Nanobody mutations against Immunity protein 53

Target, Immunity protein 53 from Pseudomonadota: MKQFNSLSELLNNSHYLNHNEWIYTNLDLWHQNPNDCIFYYITDDYINNLNDDEVYLDDEGLEMPIAVQSLNLGSFLIIGEIAYIYDKNDKNIDKTIDEINHYREFDGFL

Starting nanobody, numbered sequentially rather than by an antibody scheme: QVQLVESGGGLVQAGGSLRLSCAASGLRFIFGSVGWFRQAPGKEREFVAAINSRGGTDYADSVKGRFTISRDNSKNTQYLQMNSLKPEDTAVYYCAASRARSPLLPGLFGYWGQGTQVTVSS

Computed backbone of the complex, before any changes:
């Protein structure tokens, strides 16, 4: 699994990531202050190769690594969605955050 | 391992109806977007219909008013009701799914079925 200390760091490294994989973050912190969020790239292959005692069920009933349980992670968006919104907003981080919030609420773009 | 399995294809007379089903198995999540694509012999695969996580639908112009997509998340199954079928609807129909919330990102359909043949005779 990989950790990114900002949305900008994630986006600058996204070209080496599978665009169909989930990004996870603390969703409560995202709603309070997106700029404080840390983003986690955790693939299905990584999770599927864990033993039953290495996983917990999150609030959505999804298996997650026990190693990140204390971080209170939720599924944020897949890489491909974030990258598309970033490019659509001319790689402007503040506009990207605003459109991510719209997209997560309405399943549509501005 | 995630699998999508289509069913309900076959031979039908023009003006007839078919209902395609796509069942998903081997997943730990519910797909954000699900949809149908089709490919006629010698043609590129084309979009038919999709339904997003909130129930919003999108259709190719050629099928609007004749086809209806729906989903049952409790069964991890999606359906395509095809009415008023025409010979030009003849194709292999593929179910597809994405983790993305919106089906408008077609490059993000990462899960595909094997396809089911639909043949509409005149």

Every structure and binding outcome here is a computed prediction, and none has been measured.

1. How does the starting nanobody fare with F29Y in CDR1 and S53D in CDR2? Result: The pair is predicted to weaken binding, so the start remains the running best. F29 only grazes the target's D44 and L62, whereas Y29 rests against L62. S53 forms a hydrogen bond with the target's D107, but D53 has no lasting contact. An acidic side chain near D107 may be repelled, although neither mutation is tested alone.

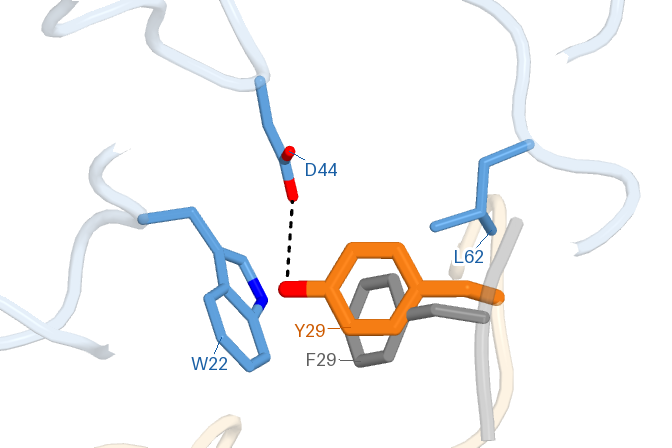
F29Y near the target's W22, D44 and L62, with the old side chain in gray, the new one in orange and target residues in blue. Dashes in these pictures mark polar contacts in a single prediction; the description keeps to bonds found in a majority of the models.

2. What happens when CDR3 takes both S102L and L108V? Result: Predicted affinity decreases sharply, and both mutations are dropped. In the running best, S102 lies against the target's helical Y103 and hydrogen-bonds to it through its own backbone, while L108 covers the target's G80. The candidate cannot be placed on the target with confidence, so its contacts are unknown. Leucine might crowd position 102, or valine might be too short at 108.

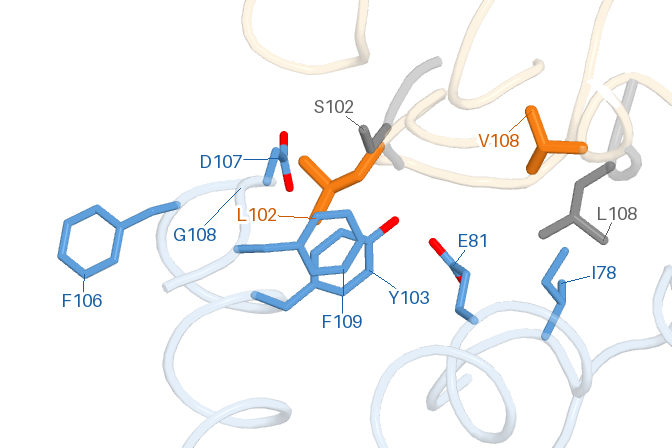
S102L and L108V, laid onto the earlier design's pose, near the target's I78, E81, Y103, D107 and F109.

3. What does S53R do in CDR2? Result: This candidate ranks far higher and becomes the running best. The serine's hydrogen bond to the target's D107 disappears, and R53 finds no stable partner in its place. The contacts do not explain the gain, but they do suggest that this hydrogen bond is dispensable.

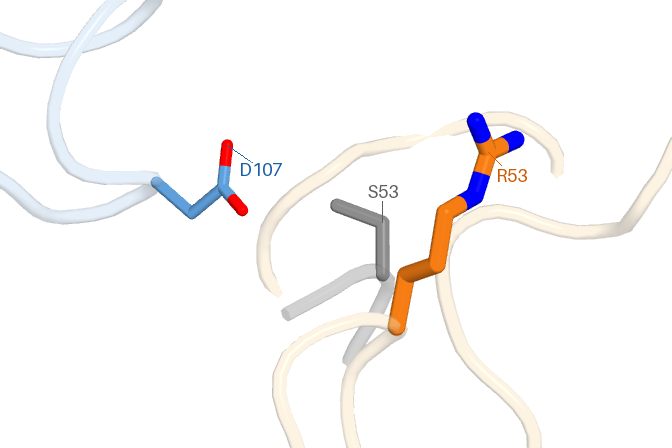
S53R beside the target's D107.

4. With R53 in place, how does the neighboring mutation R54Y compare? Result: It underperforms in silico, and R54 stays. The arginine lies against the target's D107, forms a salt bridge with it and hydrogen-bonds to the backbone of the target's E105. Tyrosine still leans on D107 but makes neither polar interaction. A neutral ring appears to be a poor substitute for a flexible, positive side chain at this acidic spot.

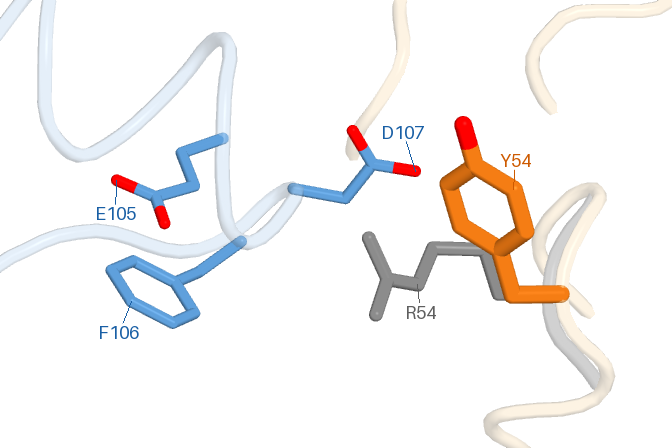
R54Y beside the target's E105, F106 and D107.

5. What follows from combining F29G in CDR1 with R99L in CDR3? Result: The candidate comes out ahead in the prediction, and both mutations join the running best. Position 29 stays marginal, with F29 brushing the target's D44 and G29 brushing its L62. R99 makes salt bridges to the target's E21 and D44, hydrogen-bonds to the N20 backbone and lies against W22 and I78. L99 keeps only the I78 contact. A hydrophobic side chain may suit that strand residue, or removing the ring at 29 may help. The credit cannot be divided, but the design evidently manages without those salt bridges.

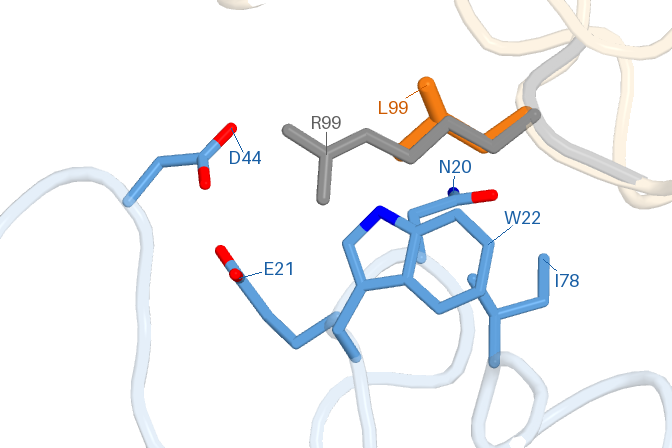
R99L among the target's N20, E21, W22, D44 and I78.

6. How does the nanobody respond to R101A in CDR3? Result: The mutation is predicted to weaken binding greatly and is discarded. A101 keeps the backbone hydrogen bonds to the target's E81 and Y103 and still touches Y103 and D107. It loses the salt bridge to D107, along with the packing against the target's R104 and the hydrogen bond to that residue's backbone. Elsewhere, the nanobody's R54 gains a backbone hydrogen bond to D107 and its L105 reaches Y103, while its S102 leaves the target's F109. The arginine's interactions seem to outweigh the cost of sitting near the like-charged R104.

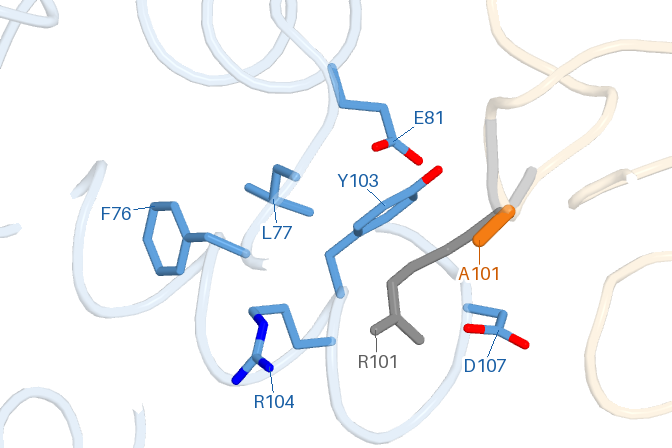
R101A near the target's E81, Y103, R104 and D107.

7. What is the effect of A100V, one position earlier in CDR3? Result: The candidate ranks far lower, so the alanine stays. A100 nestles against E81 on a target helix, whereas the valine version yields no reliable binding arrangement. Valine adds little bulk, but it branches right beside the backbone. A plausible reading is that this spot is too tight for that shape.

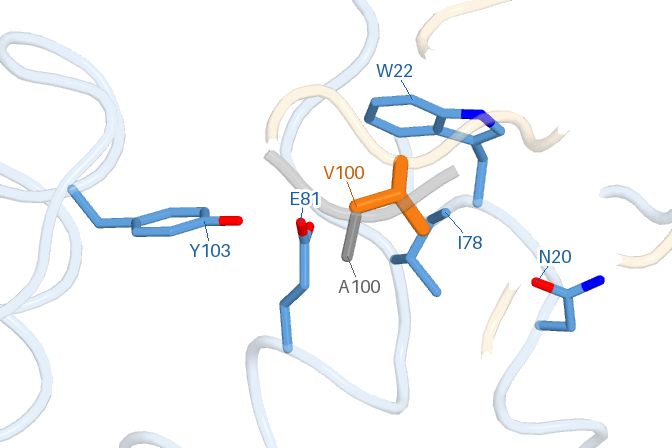
A100V near the target's I78, E81 and Y103.

8. How does R54Y fare now that the running best also carries G29 and L99? Result: Predicted affinity decreases steeply, and arginine is kept. Here R54 hydrogen-bonds to the backbone of the target's R104 and E105, besides lying against D107 and forming the salt bridge. Y54 merely skims D107, and the nanobody's S102 loses touch with the target's F109. Tyrosine falls behind in both backgrounds, which supports a role for positive charge and hydrogen-bond donors at this position.

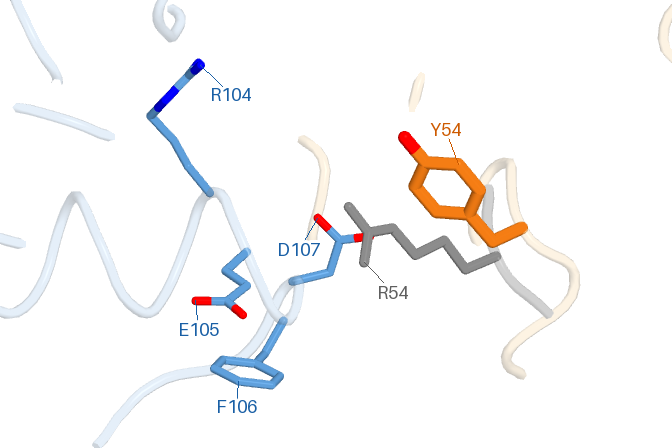
R54Y beside the target's R104, E105, F106 and D107.

9. What does P106I do in CDR3? Result: It outperforms the running best in silico and is carried forward. Neither the proline nor the isoleucine holds a persistent contact with the target, so the interface offers no direct explanation. Proline restricts the backbone, and replacing it may let the loop present the nanobody's nearby L105 and L108 more favorably.

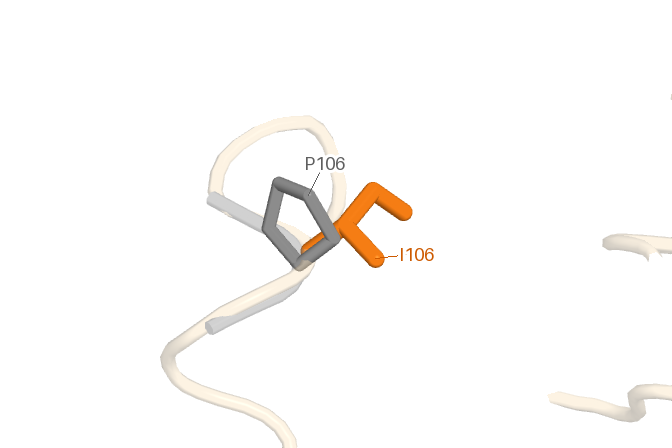
P106I, with no target residue close enough to be drawn.

10. What happens with R28Y in CDR1 together with L108M in CDR3? Result: The pair comes out far behind in the prediction, and neither is kept. R28 lies along the target's helical D44 and I47, forms a salt bridge with D44 and hydrogen-bonds to the E63 backbone. Y28 makes no consistent contact. M108 keeps the leucine's contact with the target's G80 and adds I78, while the nanobody's R54 loses its hydrogen bond to the target's R104 backbone. Losing the CDR1 anchor is the likelier cause, though methionine may contribute.

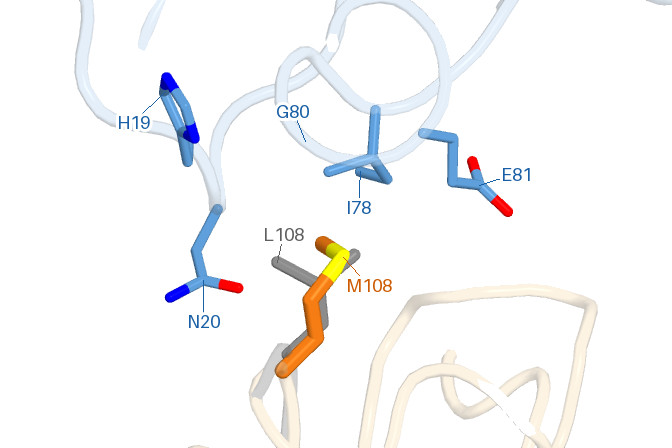
L108M near the target's H19, N20, I78, G80 and E81.

11. How do A100V and L105D perform together in CDR3? Result: They are predicted to weaken binding severely, and the running best stands. A100 normally meets the target's E81, and L105 sits against the target's E81, Y84 and F109. The candidate has no trustworthy modelled complex. Aspartate seems ill suited to a patch of aromatic rings and a glutamate, but A100V alone has a similar effect in candidate 7, so the cost of L105D is unknown.

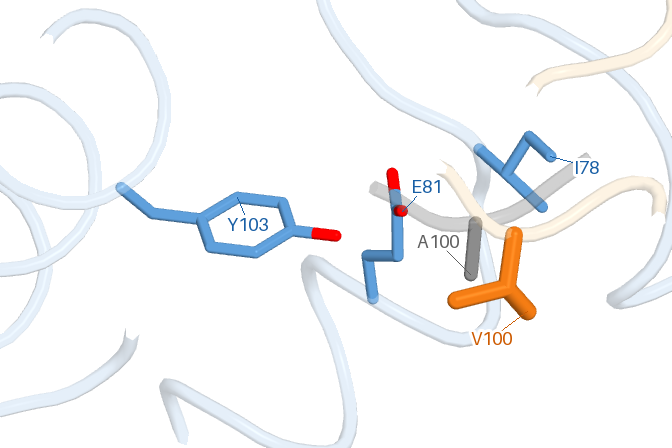
A100V near the target's I78, E81 and Y103.

12. What comes of pairing A100S with S102G in CDR3? Result: Predicted affinity decreases by a wide margin, and both mutations are set aside. In the running best, A100 touches the target's E81, while S102 contacts the target's Y103 and F109 and makes a backbone hydrogen bond to Y103. The prediction again finds no convincing placement for the candidate. Serine adds polarity at a snug position, and glycine removes a side chain and loosens the loop. Either could be responsible.

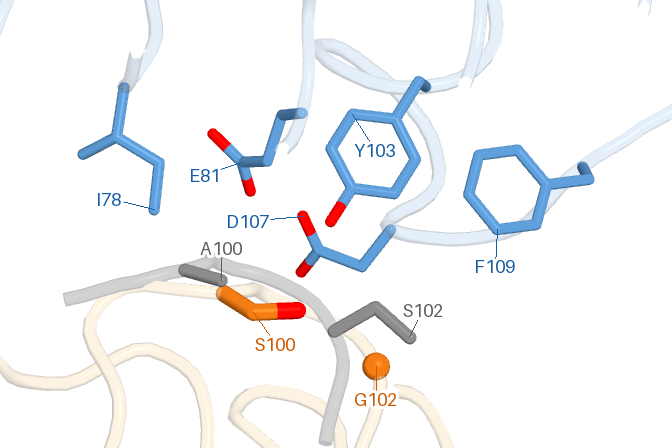
A100S and S102G near the target's I78, E81, Y103, D107 and F109.

13. How does R53M compare in CDR2? Result: Predicted affinity is essentially unchanged, and the running best keeps R53. Neither side chain has a lasting target contact, though the neighboring R54 loses its hydrogen bond to the target's R104 backbone. Since neutral methionine does about as well as arginine, positive charge is unlikely to be the whole explanation for the gain in candidate 3.

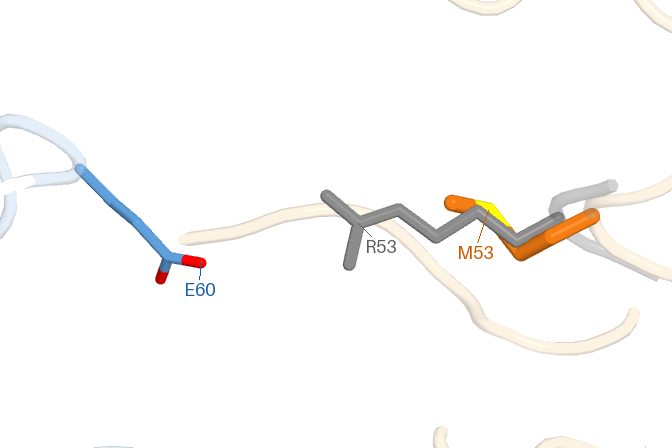
R53M near the target's E60.

14. What is the effect of L99V in CDR3? Result: This candidate underperforms badly in silico, so leucine remains. Both residues touch the target's I78, and the nanobody's R54 again loses its hydrogen bond to the target's R104 backbone. That loss also occurs in candidate 13 at no evident cost, so the contacts explain little. Leucine and the original arginine both reach farther than valine and do not branch next to the backbone, which suggests that shape matters here beyond hydrophobicity.

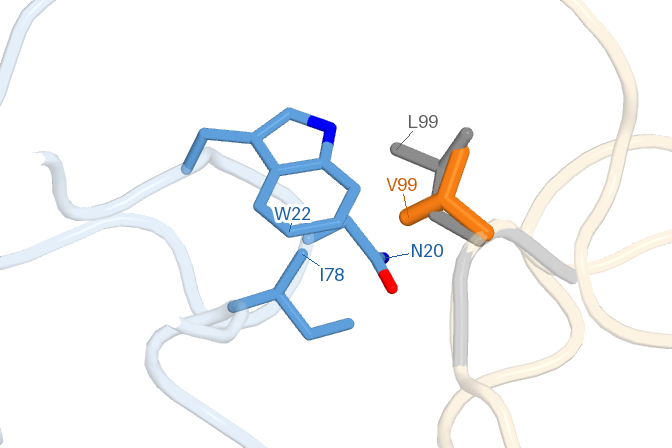
L99V near the target's N20, W22 and I78.

15. What does L108I do in CDR3? Result: It ranks about level with the running best and is not adopted. Leucine covers the target's G80, whereas isoleucine meets Y84 on the same helix. The nanobody's L104 now reaches the target's F109. The nanobody's own F109 also settles against the target's H19 and forms a backbone hydrogen bond with N20. An aliphatic side chain of the same size seems to be accommodated, but the added contacts bring no clear predicted benefit.

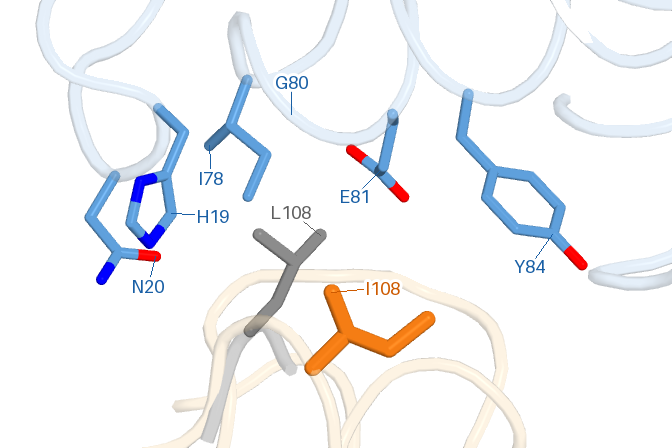
L108I among the target's H19, N20, I78, G80, E81 and Y84.

16. How does L108F fare at the same position? Result: Phenylalanine is predicted to weaken binding substantially, and L108 is retained. The ring keeps the contact with the target's G80 and extends to E81, while the nanobody's L105 loses its own contact with E81. Glycine leaves a shallow space on the helix surface that leucine can cover. The larger, rigid ring may overfill it and displace L105.

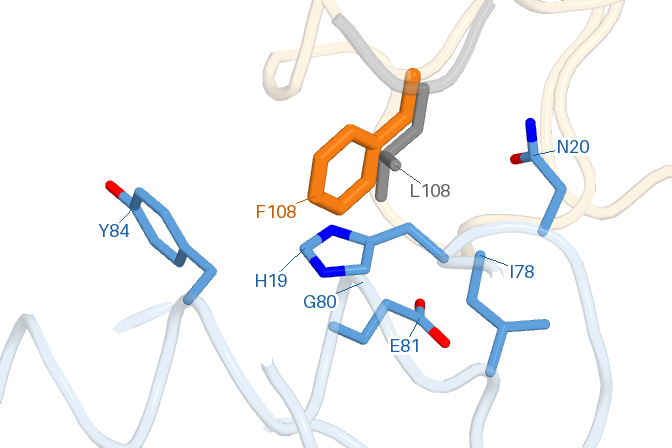
L108F among the target's H19, N20, I78, G80, E81 and Y84.

17. What happens with R54K in CDR2? Result: The prediction shows little difference, and R54 stays in the running best. Lysine preserves the packing and salt bridge with the target's D107, as well as the hydrogen bond to the E105 backbone. Only the hydrogen bond to the target's R104 backbone is lost. Set beside the tyrosine candidates, this suggests that the position needs a long, positive side chain and that either basic residue serves.

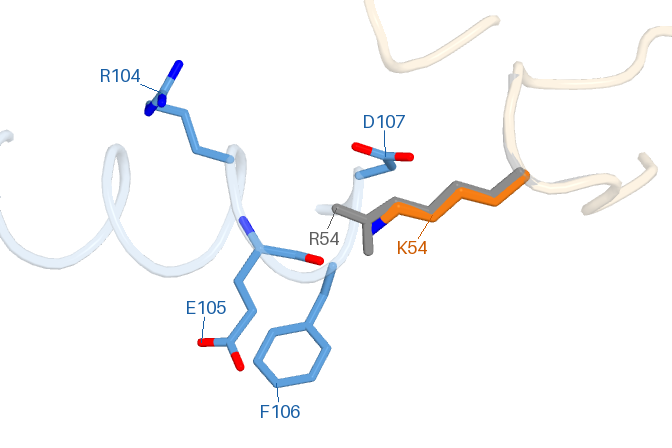
R54K beside the target's R104, E105, F106 and D107.

18. How do R53Q in CDR2 and G110S in CDR3 perform together? Result: The candidate is roughly tied with the running best in silico, and neither mutation is carried forward. Q53, like arginine, has no stable target partner. G110 only just reaches N20 in a target loop, whereas S110 forms a hydrogen bond with it. The new bond gives the pair no clear advantage, perhaps because such a bond largely replaces one with water, though the two mutations could also offset each other.

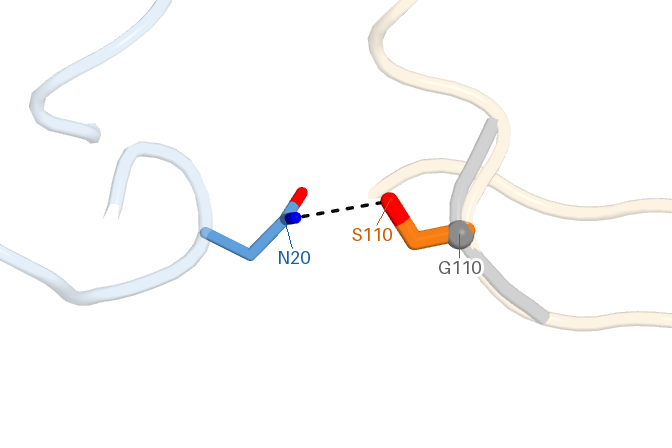
G110S beside the target's N20.

The best design overall carries F29G, S53R, R99L and P106I. It ranks far higher than the start, and its interface is predicted with confidence.

Final sequence: QVQLVESGGGLVQAGGSLRLSCAASGLRGIFGSVGWFRQAPGKEREFVAAINRRGGTDYADSVKGRFTISRDNSKNTQYLQMNSLKPEDTAVYYCAASLARSPLLIGLFGYWGQGTQVTVSS

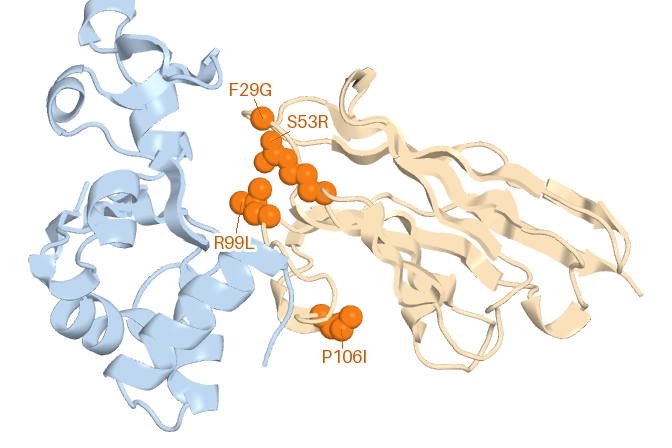
The whole final complex, with the target in pale blue, the nanobody in pale orange and the side chains that differ from the start as orange spheres.

What does this target want from a binder? The predictions favor positive side chains aimed at its acidic residues. The nanobody's R101 and either arginine or lysine at 54 pair with the target's D107 and bond to the nearby backbone. R28 anchors CDR1 at the target's D44, although its replacement is tested only alongside another mutation.

In CDR3, the predictions favor a close fit over added bulk. The preferred arrangement has leucine at 99 against the target's I78, small A100 against E81, S102 against Y103, and L105 against E81, Y84 and F109. Support for S102 and L105 rests on their contacts and on paired mutations. Position 108 suits leucine or isoleucine along the helix bearing the target's G80 and Y84. Away from steady contact, isoleucine is preferred to proline at 106, and arginine to serine at 53, where methionine does about as well.

The predictions disfavor tyrosine at 54, valine at 99 or 100, alanine at 101 and phenylalanine at 108. Aspartate at 53 or 105 is also suspect, though it appears only in pairs. Extra contacts alone are a poor guide, since several candidates gain them without any rise in predicted affinity.